A phenylalanine on a loop, next to a run of strands, was the most distinctive residue of this site on the glyoxalase/bleomycin resistance protein from Pseudomonadota. All structures and binding effects described here were computed, and would need experiments to confirm them.

Target sequence: MISHIGIYVENLKNSSEFYIPLLEAINWEVIIKNDFCVAMGKGNIPFFEIYTGKPASSPIHIAFECASKEEVKTFYNTALQLNASDNGKPGYRDYFPDYYSSFVIDQNGHNLEGLYFGK

Starting minibinder, 63 residues: QLMTRESLLKVLEEILEEGDEAQIEVFIRALEPALEDEDYSEEMKEAIRAAIEALREKLRRMQ

Folding the sequences together gives this model.
């Protein structure tokens, strides 16, 4: 299990204005927010962290676990409202049994997935 | 955007006074890469090292 993921962004304010409302829409919480970092997670456990710094030179793929199919849809629609690009509408995938997900491309080019395992 | 000594000390004081273990750990992770960032002066890097040391000491006392 991965404990947490951290990414570096050139503009923390702009990235926060995307990631905070996106992850709050799927019931994540802000654990810390200051001029240097933001961490999002659940139960006061940070899962996703952003810092000011030089971004990775290549796009990455991150899947955020959702609690239901409804949260996968909410993740997708919220990301689009925050100006992400469509990369796969909510639906079942043939990757594994009961794999329901959606994909968006964020402003940094990262492939973000909302993912729920279940019927 | 580069951190300043003033902004570092302000956030450091807040976290040292009120920060929980998770917040302290995240802030340390945010500060560590600055030690290898050529855009910071050695004087600023020493301030960052001192901040990390203070945060680690508090973390040890909490664990």
């Amino acid at each position: 299990m991965i404990s947490h993921i951290g990414i570096y962004v050139e503009n923390l304010k702009n990235s926060s204005e995307f990631y905070i409302p996106l992850l709050e829409a799927i019931n994540w919480e802000v654990i810390i927010k200051n001029d240097f970092c933001v961490a999002m997670g659940k139960g006061n456990i940070p899962f996703f962290e952003i810092y000011t710094g030089k971004p990775a030179s290549s796009p990455i793929h991150i899947a955020f676990e959702c609690a239901s199919k409804e949260e996968v849809k909410t993740f997708y629609n919220t990301a689009l409202q925050l100006n992400a690009s469509d990369n796969g509408k909510p639906g079942y995938r043939d990757y594994f049994p009961d794999y329901y997900s959606s994909f968006v491309i964020d402003q940094n080019g990262h492939n973000l997935e909302g993912l729920y395992f279940g019927k | 955007q580069l951190m300043t000594r003033e902004s570092l000390l302000k956030v450091l004081e807040e976290i040292l006074e009120e920060g929980d273990e998770a917040q302290i750990e995240v802030f340390i992770r945010a500060l560590e890469p600055a030690l290898e960032d050529e855009d910071y002066s050695e004087e600023m890097k020493e301030a960052i090292r001192a901040a990390i040391e203070a945060l680690r000491e508090k973390l040890r006392r909490m664990q």

That phenylalanine, target Phe36, met binder Met3, Val11 and Phe27. The binder's second helix lay along the target's strands, presenting Gln23, Val26, Arg29, Ala30 and Pro33. Each candidate was made from the best design so far, the incumbent, and compared with it.

Of the starting design and a candidate carrying Gln23→Ile and Arg29→Val, the better predicted binder was the starting design, by far. Binder Gln23 had hydrogen-bonded to the backbone of target Ile31, while Arg29 had formed a salt bridge with target Glu49, hydrogen-bonded to His4 and leaned on Tyr51. The candidate could not be placed reliably. Hydrocarbon side chains cannot supply those polar bonds, a plausible cause, though the two mutations were not separated.

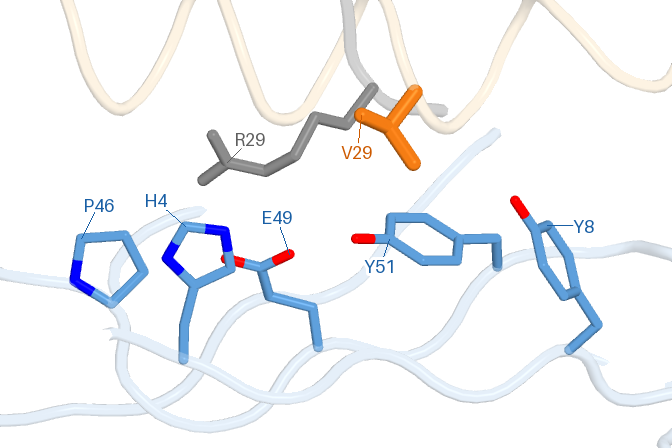
Arg29→Val, with the old side chain gray, the new one orange, and target His4, Tyr8, Pro46, Glu49 and Tyr51 blue. Here and below, any dashes link polar atoms that lie close in one sampled model; the text goes by what most predictions agree on, which may be fewer bonds.

Where Ile15→Asn, Arg29→Ala and Ala30→Ile were made, predicted affinity fell steeply. No dependable complex emerged. Binder Ile15, in the first helix, had only grazed target Ile32 and Asn34, whereas Ala30 had sat against target Cys37 and Tyr51. Losing the arginine's bonds or crowding the alanine's space could each have been responsible.

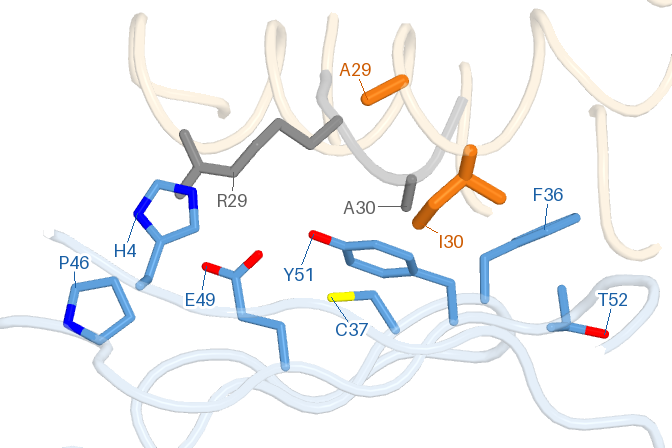
Ala30→Ile and Arg29→Ala, with target His4, Phe36, Cys37, Pro46, Glu49, Tyr51 and Thr52.

The first helix received Ser7→Glu and Val11→Ser, and the computed outcome was essentially no change, so the incumbent stayed. Ser11 kept the valine's contacts with target Asn34 and Phe36. Glu7 rested on Phe36 but brought its negative charge near target Asp35, and binder Ile15 settled against target Ile32. Added packing may have offset the repulsion.

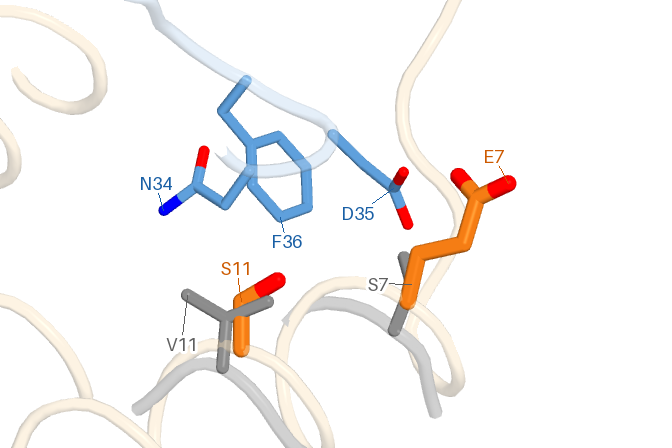
Val11→Ser and Ser7→Glu beside target Asn34, Asp35 and Phe36.

Adding Pro33→Gly was predicted to tighten binding, and this candidate became the incumbent. The proline had lain against target Tyr8, which the glycine hardly reached, so the contacts did not explain the gain. Proline constrains the backbone and lacks the amide hydrogen used in helical bonding, and removing it may have let the second helix sit more comfortably.

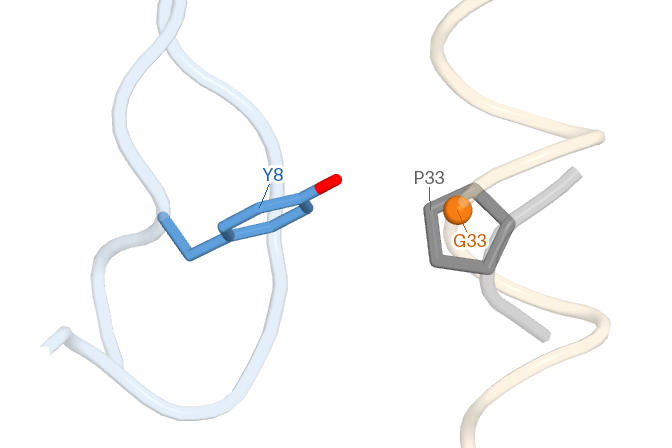
Pro33→Gly beside target Tyr8.

The modelled effect of Gln23→Arg was to reduce target engagement relative to the incumbent. Like the glutamine, the arginine hydrogen-bonded to the backbone of target Ile31 and lay against Ile31 and Ile32, leaving no visible reason for the decline. A longer, charged side chain may have been more costly to hold against those hydrophobic residues.

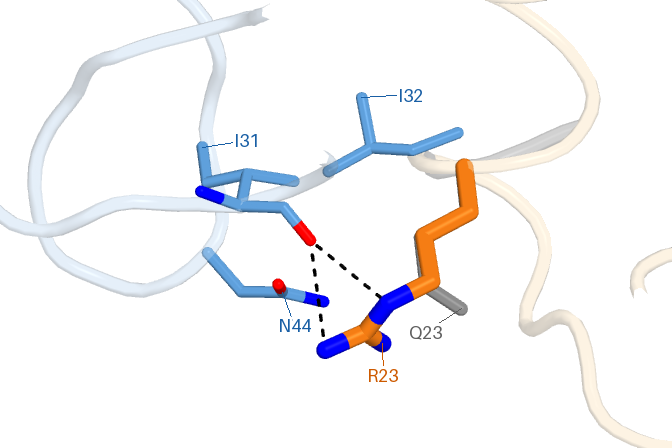
Gln23→Arg with target Ile31, Ile32 and Asn44.

With Gln1→Asn, predicted binding came out about equal to the incumbent's, and the mutation was not kept. The binder's first residue went from brushing target Glu10 and Thr52 to forming a hydrogen bond between its own backbone and that of Glu10. A bond at a chain end may gain little once the loss of flexibility is paid for.

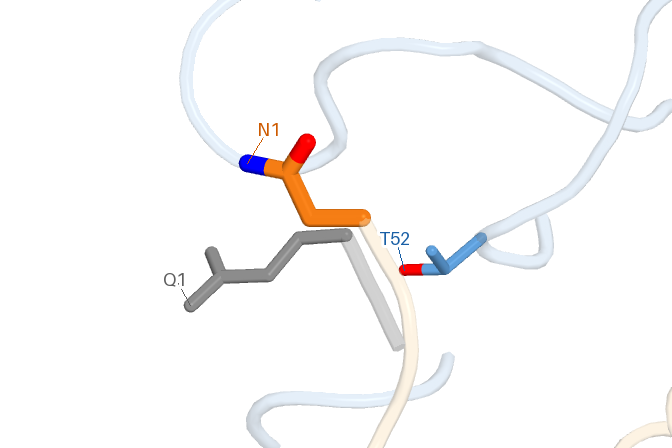
Gln1→Asn near target Thr52.

Between the incumbent and the Asp39→Gln candidate, neither was predicted to be the better binder, and the aspartate stayed. This binder loop position had no lasting contact with the target in either form, which probably explained why removing its charge mattered so little.

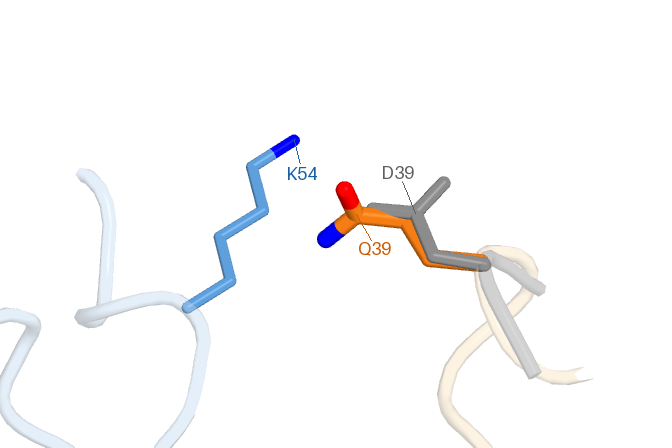
Asp39→Gln, shown with target Lys54.

Where Gln1→Ser and Val11→Asn were made together, computed affinity climbed, and both were carried forward. Ser1, like the glutamine, only skimmed target Glu10 and Thr52. Asn11 preserved the valine's packing against target Asn34 and Phe36 and also reached Asp35, hydrogen-bonding to both its side chain and its backbone. Binder Ser7 also came to rest on Phe36. An amide can donate and accept hydrogen bonds, which suits this partly polar loop and made Asn11 the likelier contributor, although it was not tested alone.

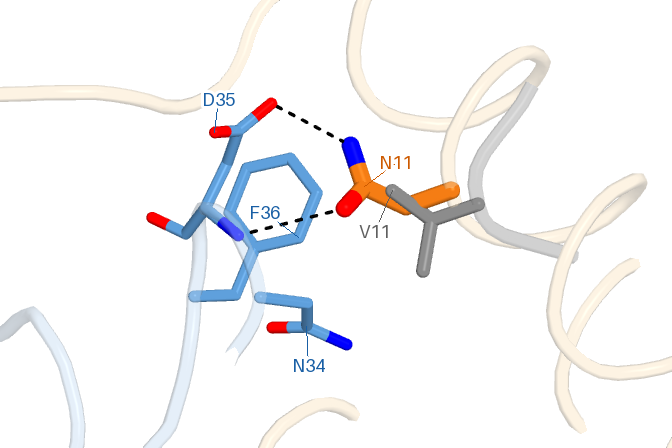
Val11→Asn beside target Asn34, Asp35 and Phe36.

The binder was given Asn11→Ser and Ala30→Arg, and the predicted outcome was a large decline. The candidate found no convincing position on the target. Serine may have been too short to reproduce the bonds to target Asp35, but it had earlier been tolerated in place of valine. Suspicion therefore fell more on the long, charged arginine, introduced where only a methyl group had faced target Cys37 and Tyr51.

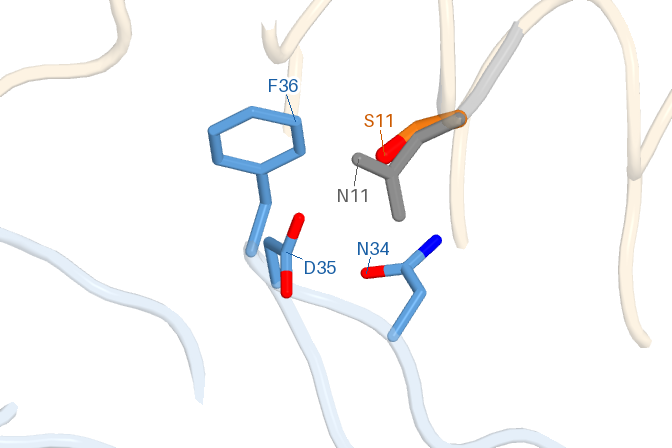
Asn11→Ser, overlaid on the earlier design's pose, with target Asn34, Asp35 and Phe36.

Adding Leu8→Phe, Asn11→Gln and Arg29→Tyr was predicted to make binding far weaker. No trustworthy pose was available to show the new contacts. Binder Leu8 had only just reached target Phe36, but the other two positions had held polar bonds. Glutamine may have carried the amide too far for target Asp35, and tyrosine had no positive charge to offer target Glu49. The blame could not be divided among them.

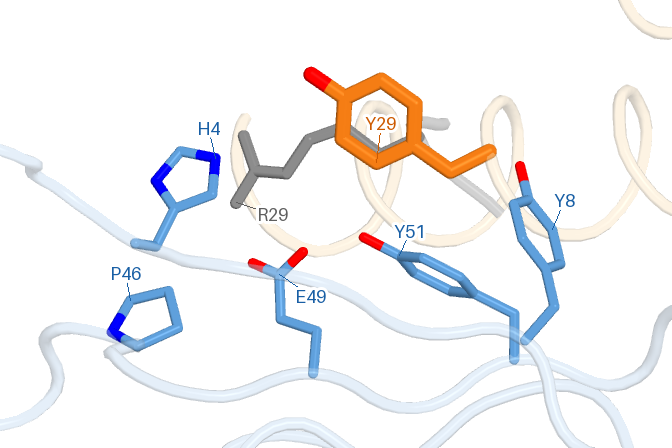
Arg29→Tyr with target His4, Tyr8, Pro46, Glu49 and Tyr51.

The effect of Asp20→Ser with Ala30→Leu was a sharp reduction in modelled engagement. In the binder loop before the second helix, Ser20 lost the aspartate's hydrogen bond to target Asn44. Leu30 touched target Phe36 as well as Cys37 and Tyr51, and binder Ser1 gained a backbone hydrogen bond to target Thr52. However, binder Asn11 lost its packing against target Asn34 and Asp35, along with its bond to the Asp35 backbone. The larger leucine may have pushed the binder away from that loop, though the lost Asn44 bond could also have mattered.

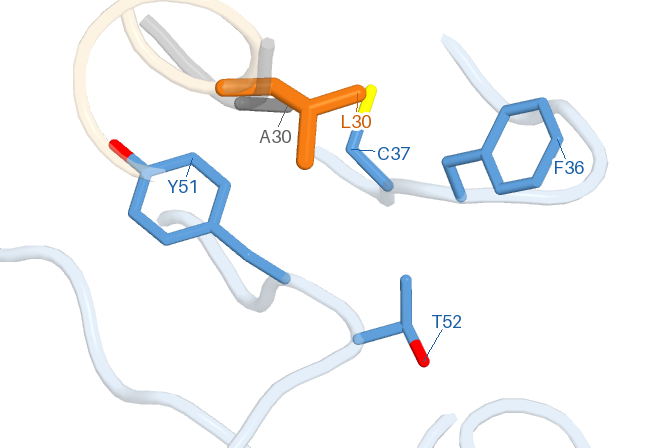
Ala30→Leu among target Phe36, Cys37, Tyr51 and Thr52.

With Ser7→Ala, Leu9→Glu and Ala54→Arg, computed binding came out level with the incumbent's, and none was retained. Ala7 only brushed target Asp35 and Phe36, giving up the serine's packing, while binder Leu8 and Ile15 closed onto target Phe36 and Ile32 respectively, perhaps in compensation. Position 9 in the first helix and position 54 in the third made no persistent target contact, consistent with their accepting charges.

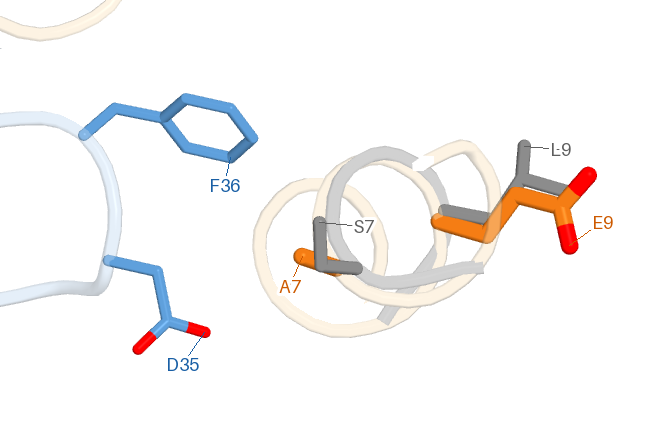
Ser7→Ala and Leu9→Glu, with target Asp35 and Phe36.

Of the incumbent and the Val26→Arg candidate, the incumbent was much the better predicted binder. Binder Val26 had nestled among target Ile32, Cys37, Ala39, Pro46 and Glu49, and this mutation alone was enough to leave the binder without a credible pose. Although Glu49 offered an opposite charge, the mostly nonpolar patch probably could not accommodate arginine's length and polarity.

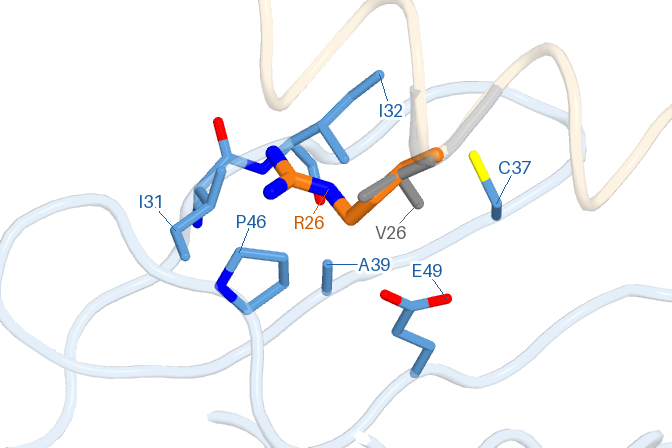
Val26→Arg, overlaid on the earlier design's pose, with target Ile31, Ile32, Cys37, Ala39, Pro46 and Glu49.

Where Asn11→Phe and Ala30→Ser were made, predicted affinity dropped. Phe11 still covered target Asn34, Asp35 and Phe36 but lacked the asparagine's hydrogen bonds, while Ser30 kept the alanine's contacts with target Cys37 and Tyr51. A new bond from binder Ser7 to Asp35 and packing of binder Leu8 against Phe36 did not make up the difference. The cost may have come from the missing amide, from a hydroxyl in a fairly nonpolar spot, or from both.

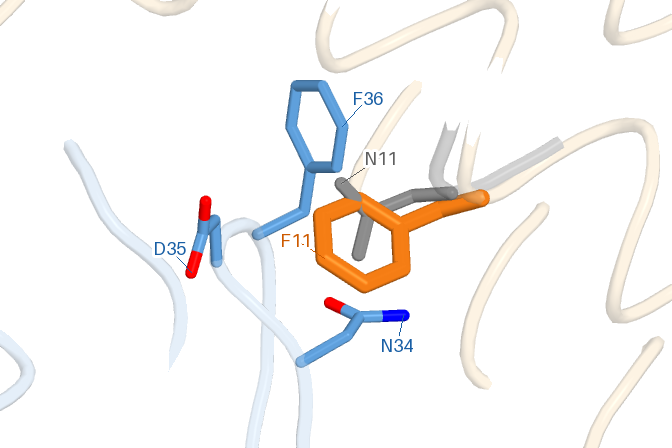
Asn11→Phe beside target Asn34, Asp35 and Phe36.

The binder received Met3→Val, Ser7→Ala and Glu38→Pro, and the computed outcome was an improvement, making this candidate the incumbent. Val3, in the opening loop, touched target Asp35 in addition to Phe36, and position 7 shifted from Phe36 to Asp35. Binder Leu8 gained packing against Phe36 as Asn11 lost it, Ile15 met target Ile32, and Ser1 made a backbone hydrogen bond to target Thr52. Loop position 38 had no steady partner on the target before or after. The first helix may have seated itself better, or the proline may have stiffened its loop, but no single mutation could be credited.

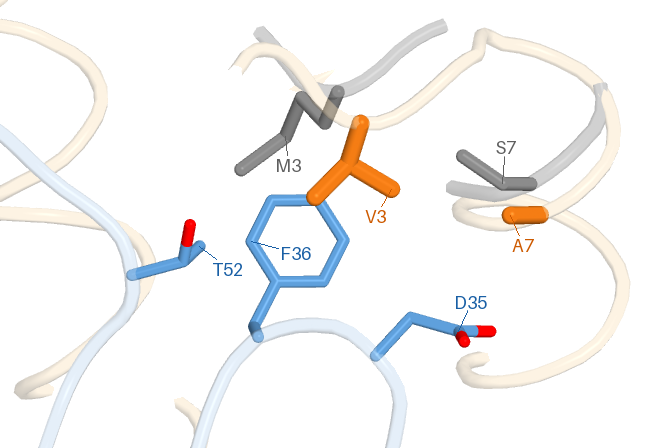
Met3→Val and Ser7→Ala, with target Asp35, Phe36 and Thr52.

Adding Val26→Lys was predicted to weaken binding greatly, and the valine stayed. Its contacts around target Ile32, Ala39 and Pro46 gave way to a complex that could not be modelled with confidence. Lysine is slimmer than arginine but likewise long and positive, which supported the inference that this patch preferred a compact, nonpolar side chain.

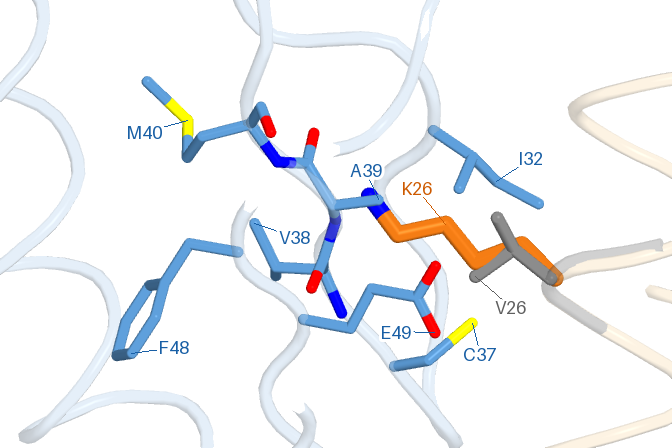
Val26→Lys, overlaid on the earlier design's pose, with target Ile32, Cys37, Val38, Ala39, Met40, Phe48 and Glu49.

The best design overall carried Gln1→Ser, Met3→Val, Ser7→Ala, Val11→Asn, Pro33→Gly and Glu38→Pro. It was predicted to bind far better than the starting design, with a confidently modelled interface.

Final sequence: SLVTREALLKNLEEILEEGDEAQIEVFIRALEGALEDPDYSEEMKEAIRAAIEALREKLRRMQ

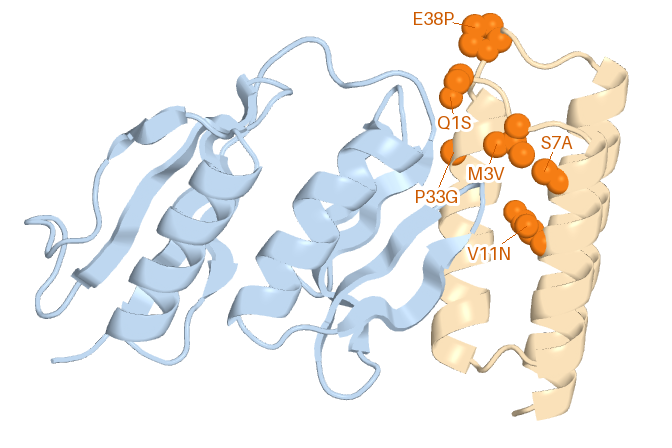
The whole final complex, with the target pale blue, the binder pale orange and the side chains that differ from the start as orange spheres.

Against this target, the predictions favored a second helix that kept a compact hydrophobe, Val26, on the patch formed by target Ile32, Cys37, Ala39 and Pro46. Around it they favored Arg29 for target Glu49, His4 and Tyr51, a small Ala30 against Cys37 and Tyr51, and a neutral Gln23 bonding to the Ile31 backbone. Glycine did better than proline at binder position 33. The evidence at positions 23, 26 and 33 included single mutations, whereas 29 and 30 were only changed alongside others.

At the target loop from Asn34 to Phe36, the favored arrangement combined a short amide, binder Asn11, bonding to Asp35 with nonpolar cover for Phe36 from binder Val3, Leu8, Phe27, Ala30, Leu31 and Ala34. Binder Asp20 retained its bond to target Asn44, while the changes tried at binder positions 9, 39 and 54 appeared to matter little. The predictions argued against long positive side chains at 23 and especially 26, against bulk at 30, and against giving up the polar bonds of Arg29 or Asn11.